The target is a thioredoxin-like fold domain-containing protein from Salipaludibacillus.

Target sequence: MDVKIYINSTINSKLFEKRVSDVMDQLGLQAEFISVDHSKASSQHPFYTPALYIDGNLISSGKVLSKEEILKCFL

Starting antibody Fv, numbered sequentially along each chain: VH: QVQLVQSGAEVKKPGASVKVSCKASGYTFTNFQMHWVRQAPGQGLEWMGETFFSSGLDTYNEKFKGKATMTRDTSTSTAYMELSSLRSEDTAVYYCTIPQEMPFPEIYWGQGTLVTVSS VL: DIVMTQTPLSLSVTPGQPASISCRSSQSLLESEEYGFLEWYLQKPGQSPKLLIYKVSNRASGVPDRFSGSGSGTDFTLKISRVEAEDVGVYYCFQYFQGLRTFGQGTKLEIK

In silico complex, binder last:
Amino acid sequence: MDVKIYINSTINSKLFEKRVSDVMDQLGLQAEFISVDHSKASSQHPFYTPALYIDGNLISSGKVLSKEEILKCFL
Amino acid sequence: QVQLVQSGAEVKKPGASVKVSCKASGYTFTNFQMHWVRQAPGQGLEWMGETFFSSGLDTYNEKFKGKATMTRDTSTSTAYMELSSLRSEDTAVYYCTIPQEMPFPEIYWGQGTLVTVSS
Amino acid sequence: DIVMTQTPLSLSVTPGQPASISCRSSQSLLESEEYGFLEWYLQKPGQSPKLLIYKVSNRASGVPDRFSGSGSGTDFTLKISRVEAEDVGVYYCFQYFQGLRTFGQGTKLEIK
């Protein structure tokens, strides 16, 4: 299971990072946290952050999910 | 290349329902989100909602809760917008659109579907 | 919901002259000076809308450098340094702060 979180230094990204981390700890899973610098052009990161991908599938972007919403993505 | 092809124009009476389709090609359907936007004749754009196909996470503009229902058939890479209890105010062009998202640097829009609600 | 208010709603410009369109949000759309939740779109007559500016001030691919975006907090501006005939259409600001999205009312640009 490949879990990737794209984040930047915004408050929303920090909040989402914490929520995902808490859910990963609860489930005994690991996620890759990828820092994004939106000031630079790139086709290698999501346009909207924070973004959550599971096995290459976009789960959410540009919004902060609740712990319940995040947990549901793994059930 | 990415394409969004929508179903044809519809004429409906007040109180009826309509289901607009949006068939996607040129990318992996579940890797992206989709937005629905409407535009009444001579009016501005209204964001109706978004869907994330892999997660089933949908967010509706509050104005369209109870009016609009977003569904999908991932086996055919097709998104649907169903509108219920149609009124004359629902006469509009309805667009599906993929916002800017990696790896694609552009935003893609369907050609629009005109839904006309008249007695 | 965040209300987006555009001014003016209609604008007539002589070719070669500058144009400026304002967009005001009911609450702040910026978390930092490096990142914002505001886009500008142009819908030319008979066409689907197209992205002009993302993250307040970044031009989308293929957009001429005569288009520029700026703003902070609640006040945002799209400027066209020299209006050309192909710039005719309706300009929309668009916000996506806090998970909901709202277009401004649109500003119709016409050529004198």

Every structure and outcome here is a computed prediction, unconfirmed by experiment.

Q: Heavy Phe52 lies across target Leu58 through Ser61 and Lys63, and heavy Glu101 meets target Pro46. Does heavy Phe52Leu/Glu101Asp enhance binding?

A: No, it greatly reduces predicted binding. No reliable pose emerges, and neither substitution can be blamed individually.

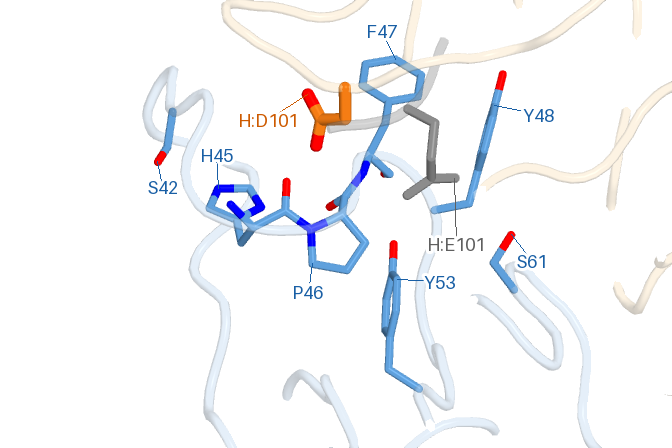
Heavy Glu101Asp overlaid on the earlier pose near target Pro46, with the old side chain gray, the new orange and the target blue. Throughout, dashed lines are the polar contacts of just the one model drawn; the text counts only contacts that most of the models share.

Q: Heavy Gln100 touches target Phe47, and light Lys55 hydrogen-bonds to target His38. Will heavy Gln100Met/light Lys55Tyr engage the target more strongly?

A: No, about as strongly in the prediction. Tyrosine keeps the side-chain bond to His38 but loses the backbone bond, and methionine only grazes Phe47. The pose shifts, perhaps balancing losses with gains.

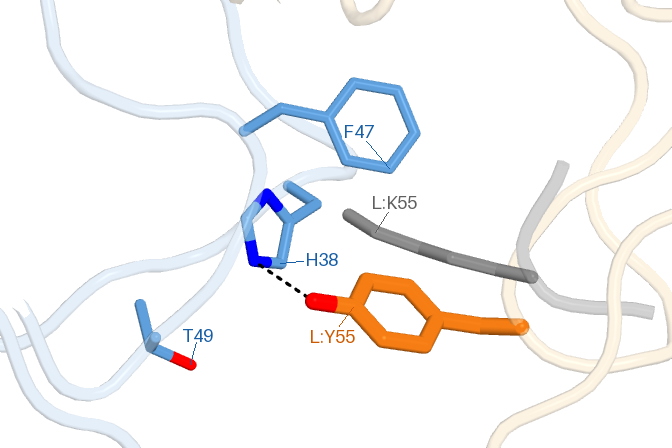
Light Lys55Tyr beside target His38 and Phe47.

Q: Heavy Ser55 hydrogen-bonds to target Ile59's backbone, while heavy Pro103 grazes target Ser43 and light Arg101 skims target Ser61 and Gly62. Does heavy Ser55Asn/heavy Pro103Phe/light Arg101Asn favor or disfavor binding?

A: It strongly disfavors predicted binding. The antibody cannot be placed reliably, so contacts offer no explanation.

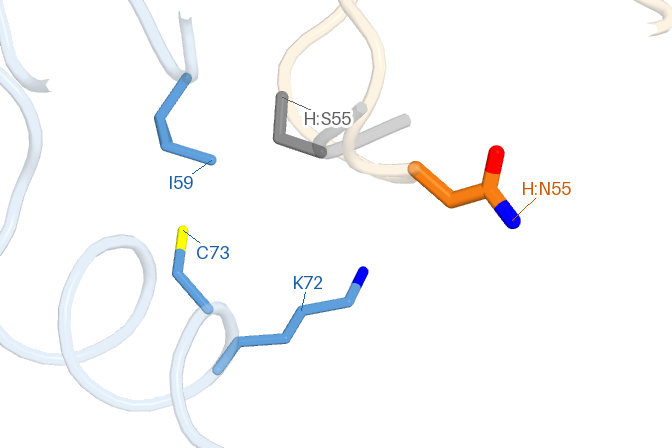
Heavy Ser55Asn overlaid on the earlier pose near target Ile59.

Q: How does heavy Phe52Ile, replacing the ring on the target's Leu58 to Ser61 strand, fare against the running best?

A: It fares far worse, with no dependable predicted pose. As the leucine design also lost its pose, this strand probably needs a broad, flat aromatic face.

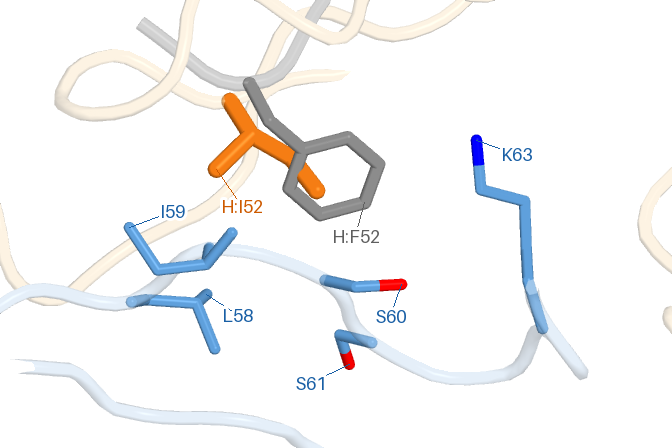
Heavy Phe52Ile with target Leu58 through Ser61 and Lys63.

Q: Does heavy Ser55Asn/Pro103Arg, changing the serine bonded to target Ile59 and the proline near target Ser43, enhance binding?

A: No, predicted binding falls sharply. Arginine reaches target Tyr53 and Gly56, but asparagine loses the Ile59 bond. That loss, or a loop freed from proline's constraint, may outweigh the gains.

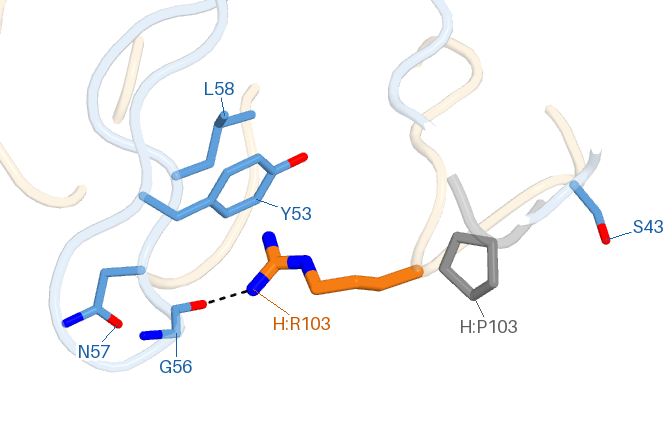
Heavy Pro103Arg with target Ser43, Tyr53 and Gly56.

Q: Heavy Phe104 has no lasting contact with the target. Will Phe104Val let the antibody engage more strongly?

A: Yes, more strongly as modelled, and this becomes the running best. Valine makes no steady contact either, but heavy Asn31 gains bonds to the backbone of target Gly56 and Leu58, while some packing elsewhere disappears. The smaller side chain may act indirectly, letting the loops settle differently.

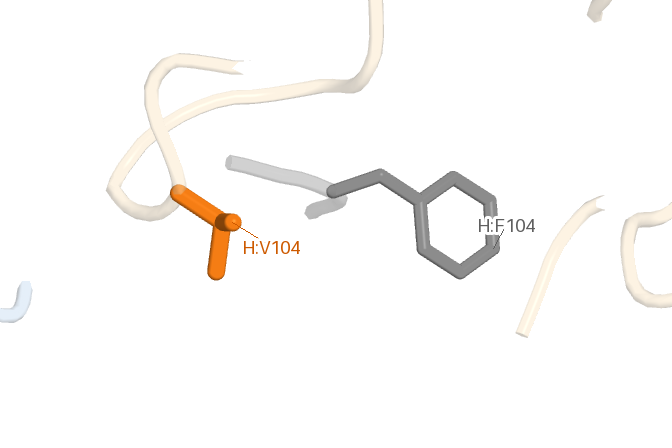
Heavy Phe104Val, with the old binder overlaid on the new pose and no target residue close enough to draw.

Q: Heavy Ser54 rests against target Asn57. Does Ser54Ala favor or disfavor binding?

A: It is predicted to do neither, so serine stays. Alanine keeps the contact, suggesting the hydroxyl is dispensable.

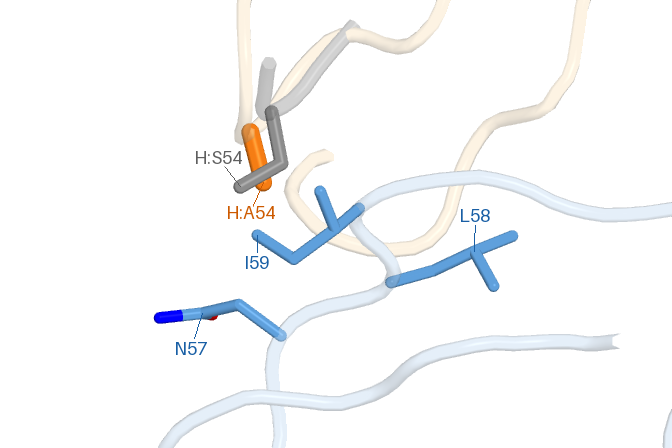
Heavy Ser54Ala beside target Asn57.

Q: Heavy Met102 now contacts target His45 and Phe47, heavy Pro103 target Ser42 and Gln44, and light Phe37 target Thr10. How does heavy Met102Gly/heavy Pro103Glu/light Phe37Tyr fare?

A: It fares far worse in the prediction. All the new residues merely brush the target. Adding glycine while removing proline may loosen the heavy CDR3 loop, though the substitutions are not separated here.

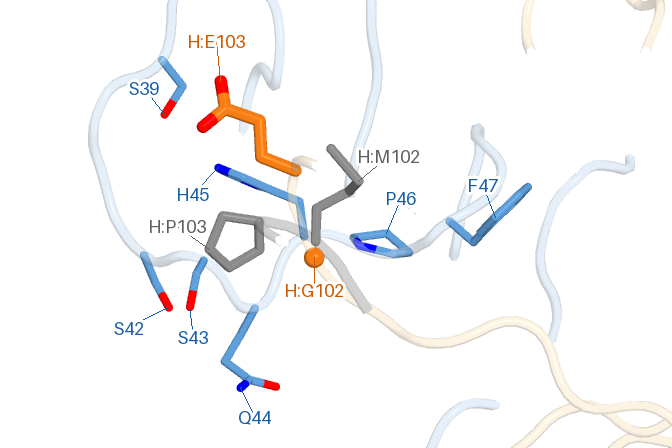
Heavy Met102Gly/Pro103Glu along target Ser42 through Phe47.

Q: Heavy Ser54 touches target Asn57, heavy Thr59 hydrogen-bonds to target Lys63, and light Tyr96 meets target Tyr48. Does heavy Ser54Gly/heavy Thr59Leu/light Tyr96Trp enhance binding?

A: No, computed binding drops greatly. Tryptophan keeps Tyr48 and adds target Gly62, but glycine scarcely reaches Asn57, and leucine's side chain cannot hydrogen-bond to Lys63. Heavy Asn31 also loses its bonds, so lost polar pairing is a plausible cause.

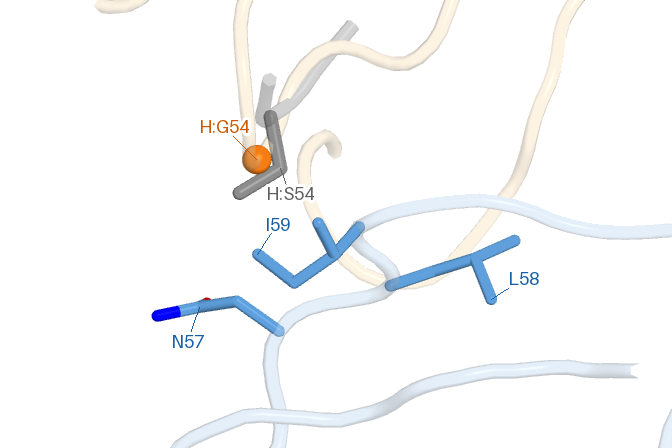
Heavy Ser54Gly near target Asn57 through Ile59.

Q: Heavy Leu57 leans on target Leu65, while heavy Met102 and Pro103 line the target loop from Ser42 to Phe47. Will heavy Leu57Ile/Met102Gly/Pro103Glu engage more strongly?

A: No, less strongly as modelled. Isoleucine adds contact with target Lys63, but the backbone bond to target His45 disappears, again suggesting a poorer fit between the loops.

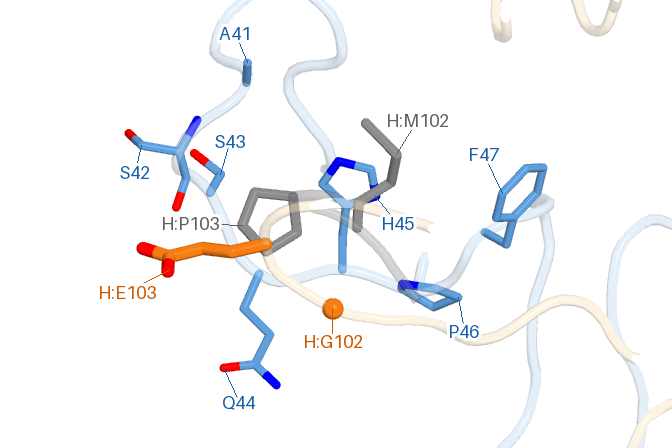
Heavy Met102Gly/Pro103Glu with target Ala41 through Phe47.

Q: Does heavy Pro103Glu alone, replacing the ring against target Ser42 and Gln44, favor or disfavor binding?

A: It strongly disfavors predicted binding. Glutamate only skims target Ala41, and heavy Asn31 loses its bonds. Designs with phenylalanine or arginine here also fell behind, so proline's shape probably matters more than the replacement's charge.

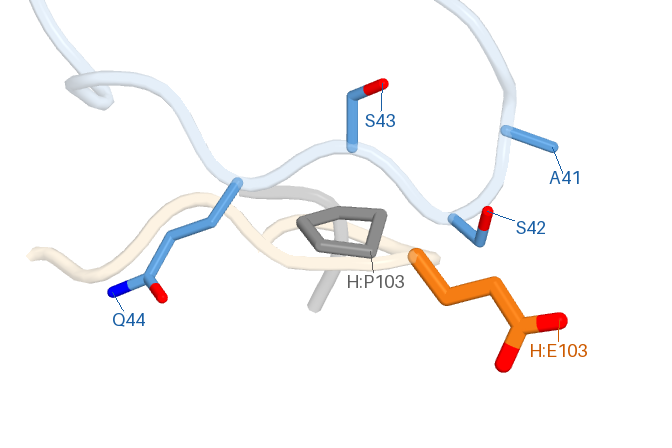
Heavy Pro103Glu near target Ala41 through Gln44.

Q: Heavy Ser55 and Thr59 hydrogen-bond to target Ile59 and Lys63, respectively. How does heavy Ser55Arg/Thr59Asp compare with the running best?

A: It is predicted to fare far worse. Aspartate forms a salt bridge with Lys63, but arginine finds no stable partner. Like asparagine, it may be too large to reproduce serine's close approach to the backbone.

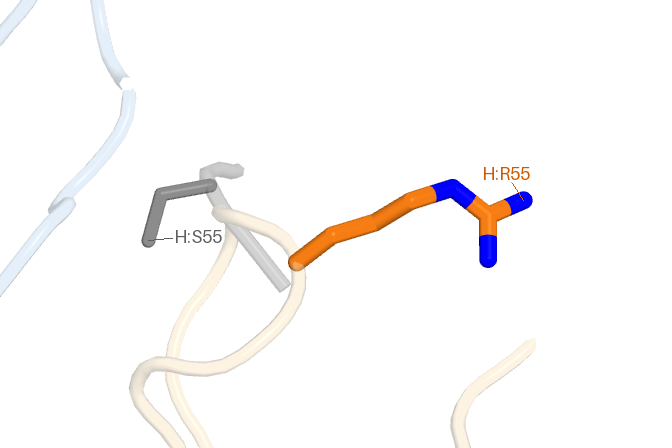
Heavy Ser55Arg, with the old binder overlaid on the new pose and no target residue within drawing range.

Q: Heavy Leu57 touches target Leu65, and light Gly99 grazes target Gly62. Does heavy Leu57Ile/light Gly99Asp enhance binding?

A: Yes, it enhances predicted binding, and both join heavy Val104 in the running best. Isoleucine keeps Leu65, and aspartate settles against target Lys63. An acid plausibly suits that lysine, although no salt bridge appears and neither substitution is tested alone.

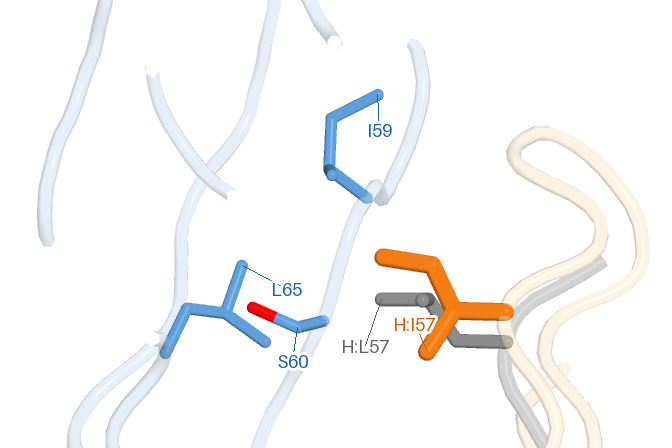
Heavy Leu57Ile with target Ile59, Ser60 and Leu65.

Q: Heavy Ile57 meets target Leu65, heavy Met102 contacts target His45 and Phe47, and heavy Pro105 brushes that phenylalanine. Will heavy Ile57Met/Met102Ser/Pro105Met engage more strongly?

A: Yes, more strongly in the prediction, and all three carry forward. In a shifted pose, heavy Met57 spans target Leu65 and Glu69, its backbone bonding to target Lys63. Heavy Ser102 keeps the backbone bond with His45 and bonds to target Ser43's backbone, while heavy Met105 makes no lasting contact. Methionine's reach and a hydroxyl that glycine lacked may both help, but the credit cannot be divided.

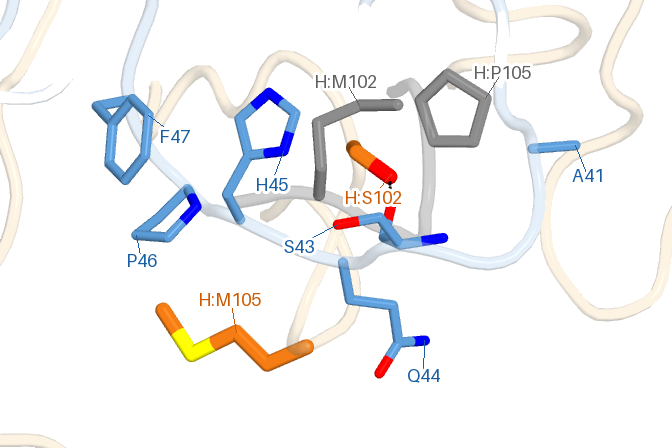
Heavy Met102Ser/Pro105Met with target Ser43 through Phe47.

Q: Heavy Thr30 hydrogen-bonds to target Asn57 and pairs backbones with target Leu58. Does Thr30Ile favor or disfavor binding?

A: It strongly disfavors modelled binding. Isoleucine hardly reaches either residue. It is branched like threonine but lacks the hydroxyl, which probably holds the backbone pairing in place.

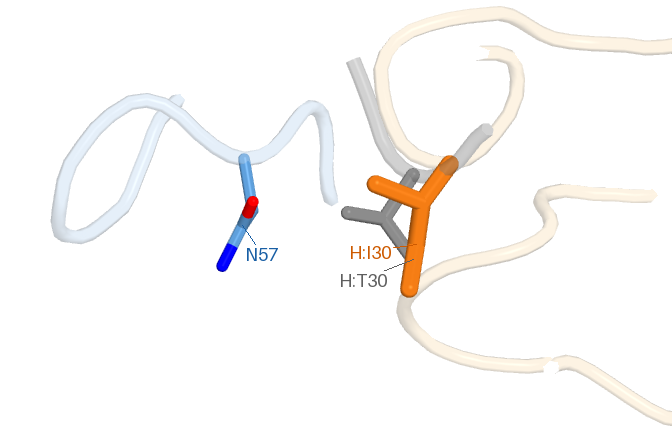
Heavy Thr30Ile beside target Asn57.

Q: Heavy Asn31 now only skims target Tyr53 and Gly56 through Leu58, while light Phe37 rests on target His38. How does heavy Asn31Gly/light Phe37Pro fare?

A: It fares about equally in the prediction and is not kept. Glycine stays peripheral and proline loses His38, but heavy Glu101 and light Tyr35 gain packing on that histidine, perhaps compensating.

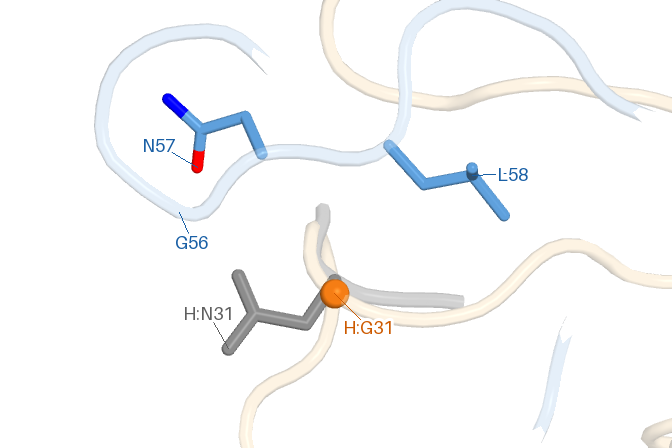
Heavy Asn31Gly near target Gly56 through Leu58.

The overall best carries heavy Leu57Met/Met102Ser/Phe104Val/Pro105Met and light Gly99Asp. Its interface is confidently modelled, and it is predicted to bind far better than the start.

Final sequence: VH: QVQLVQSGAEVKKPGASVKVSCKASGYTFTNFQMHWVRQAPGQGLEWMGETFFSSGMDTYNEKFKGKATMTRDTSTSTAYMELSSLRSEDTAVYYCTIPQESPVMEIYWGQGTLVTVSS VL: DIVMTQTPLSLSVTPGQPASISCRSSQSLLESEEYGFLEWYLQKPGQSPKLLIYKVSNRASGVPDRFSGSGSGTDFTLKISRVEAEDVGVYYCFQYFQDLRTFGQGTKLEIK

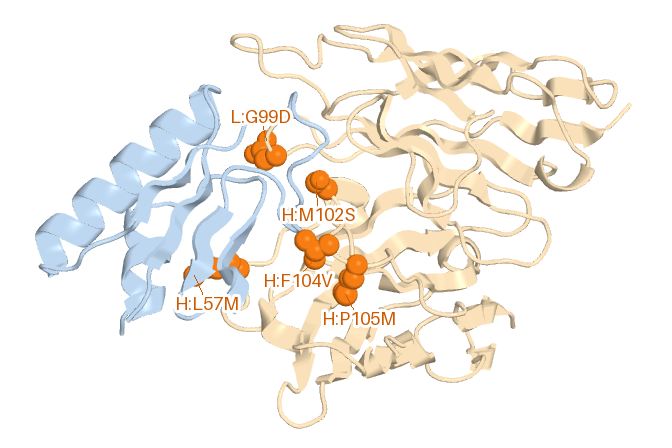
The final complex, with the target pale blue, the antibody pale orange and substituted side chains as orange spheres.

What does this target want from a binder? Along target Asn57 to Ser61, the predictions favor an aromatic ring at heavy 52, flanked by small hydroxyl side chains at heavy 30 and probably 55. Around target Lys63, the favored design places acidic and polar partners, heavy Glu50, heavy Thr59 and light Asp99, with a hydrophobic heavy 57 on target Leu65. Target Tyr48 meets heavy Pro99, light Tyr96 and light Glu39, though their individual worth is untested.

Against target Ser43 to Pro46, the predictions favor proline at heavy 103 and valine over phenylalanine at heavy 104, and they accommodate serine at heavy 102, which preserves backbone pairing. They argue against aliphatic replacements at heavy 30 or 52 and against removing that proline. Less certainly, because the evidence comes from combined substitutions, they also discourage larger residues at heavy 55 and glycine at heavy 102.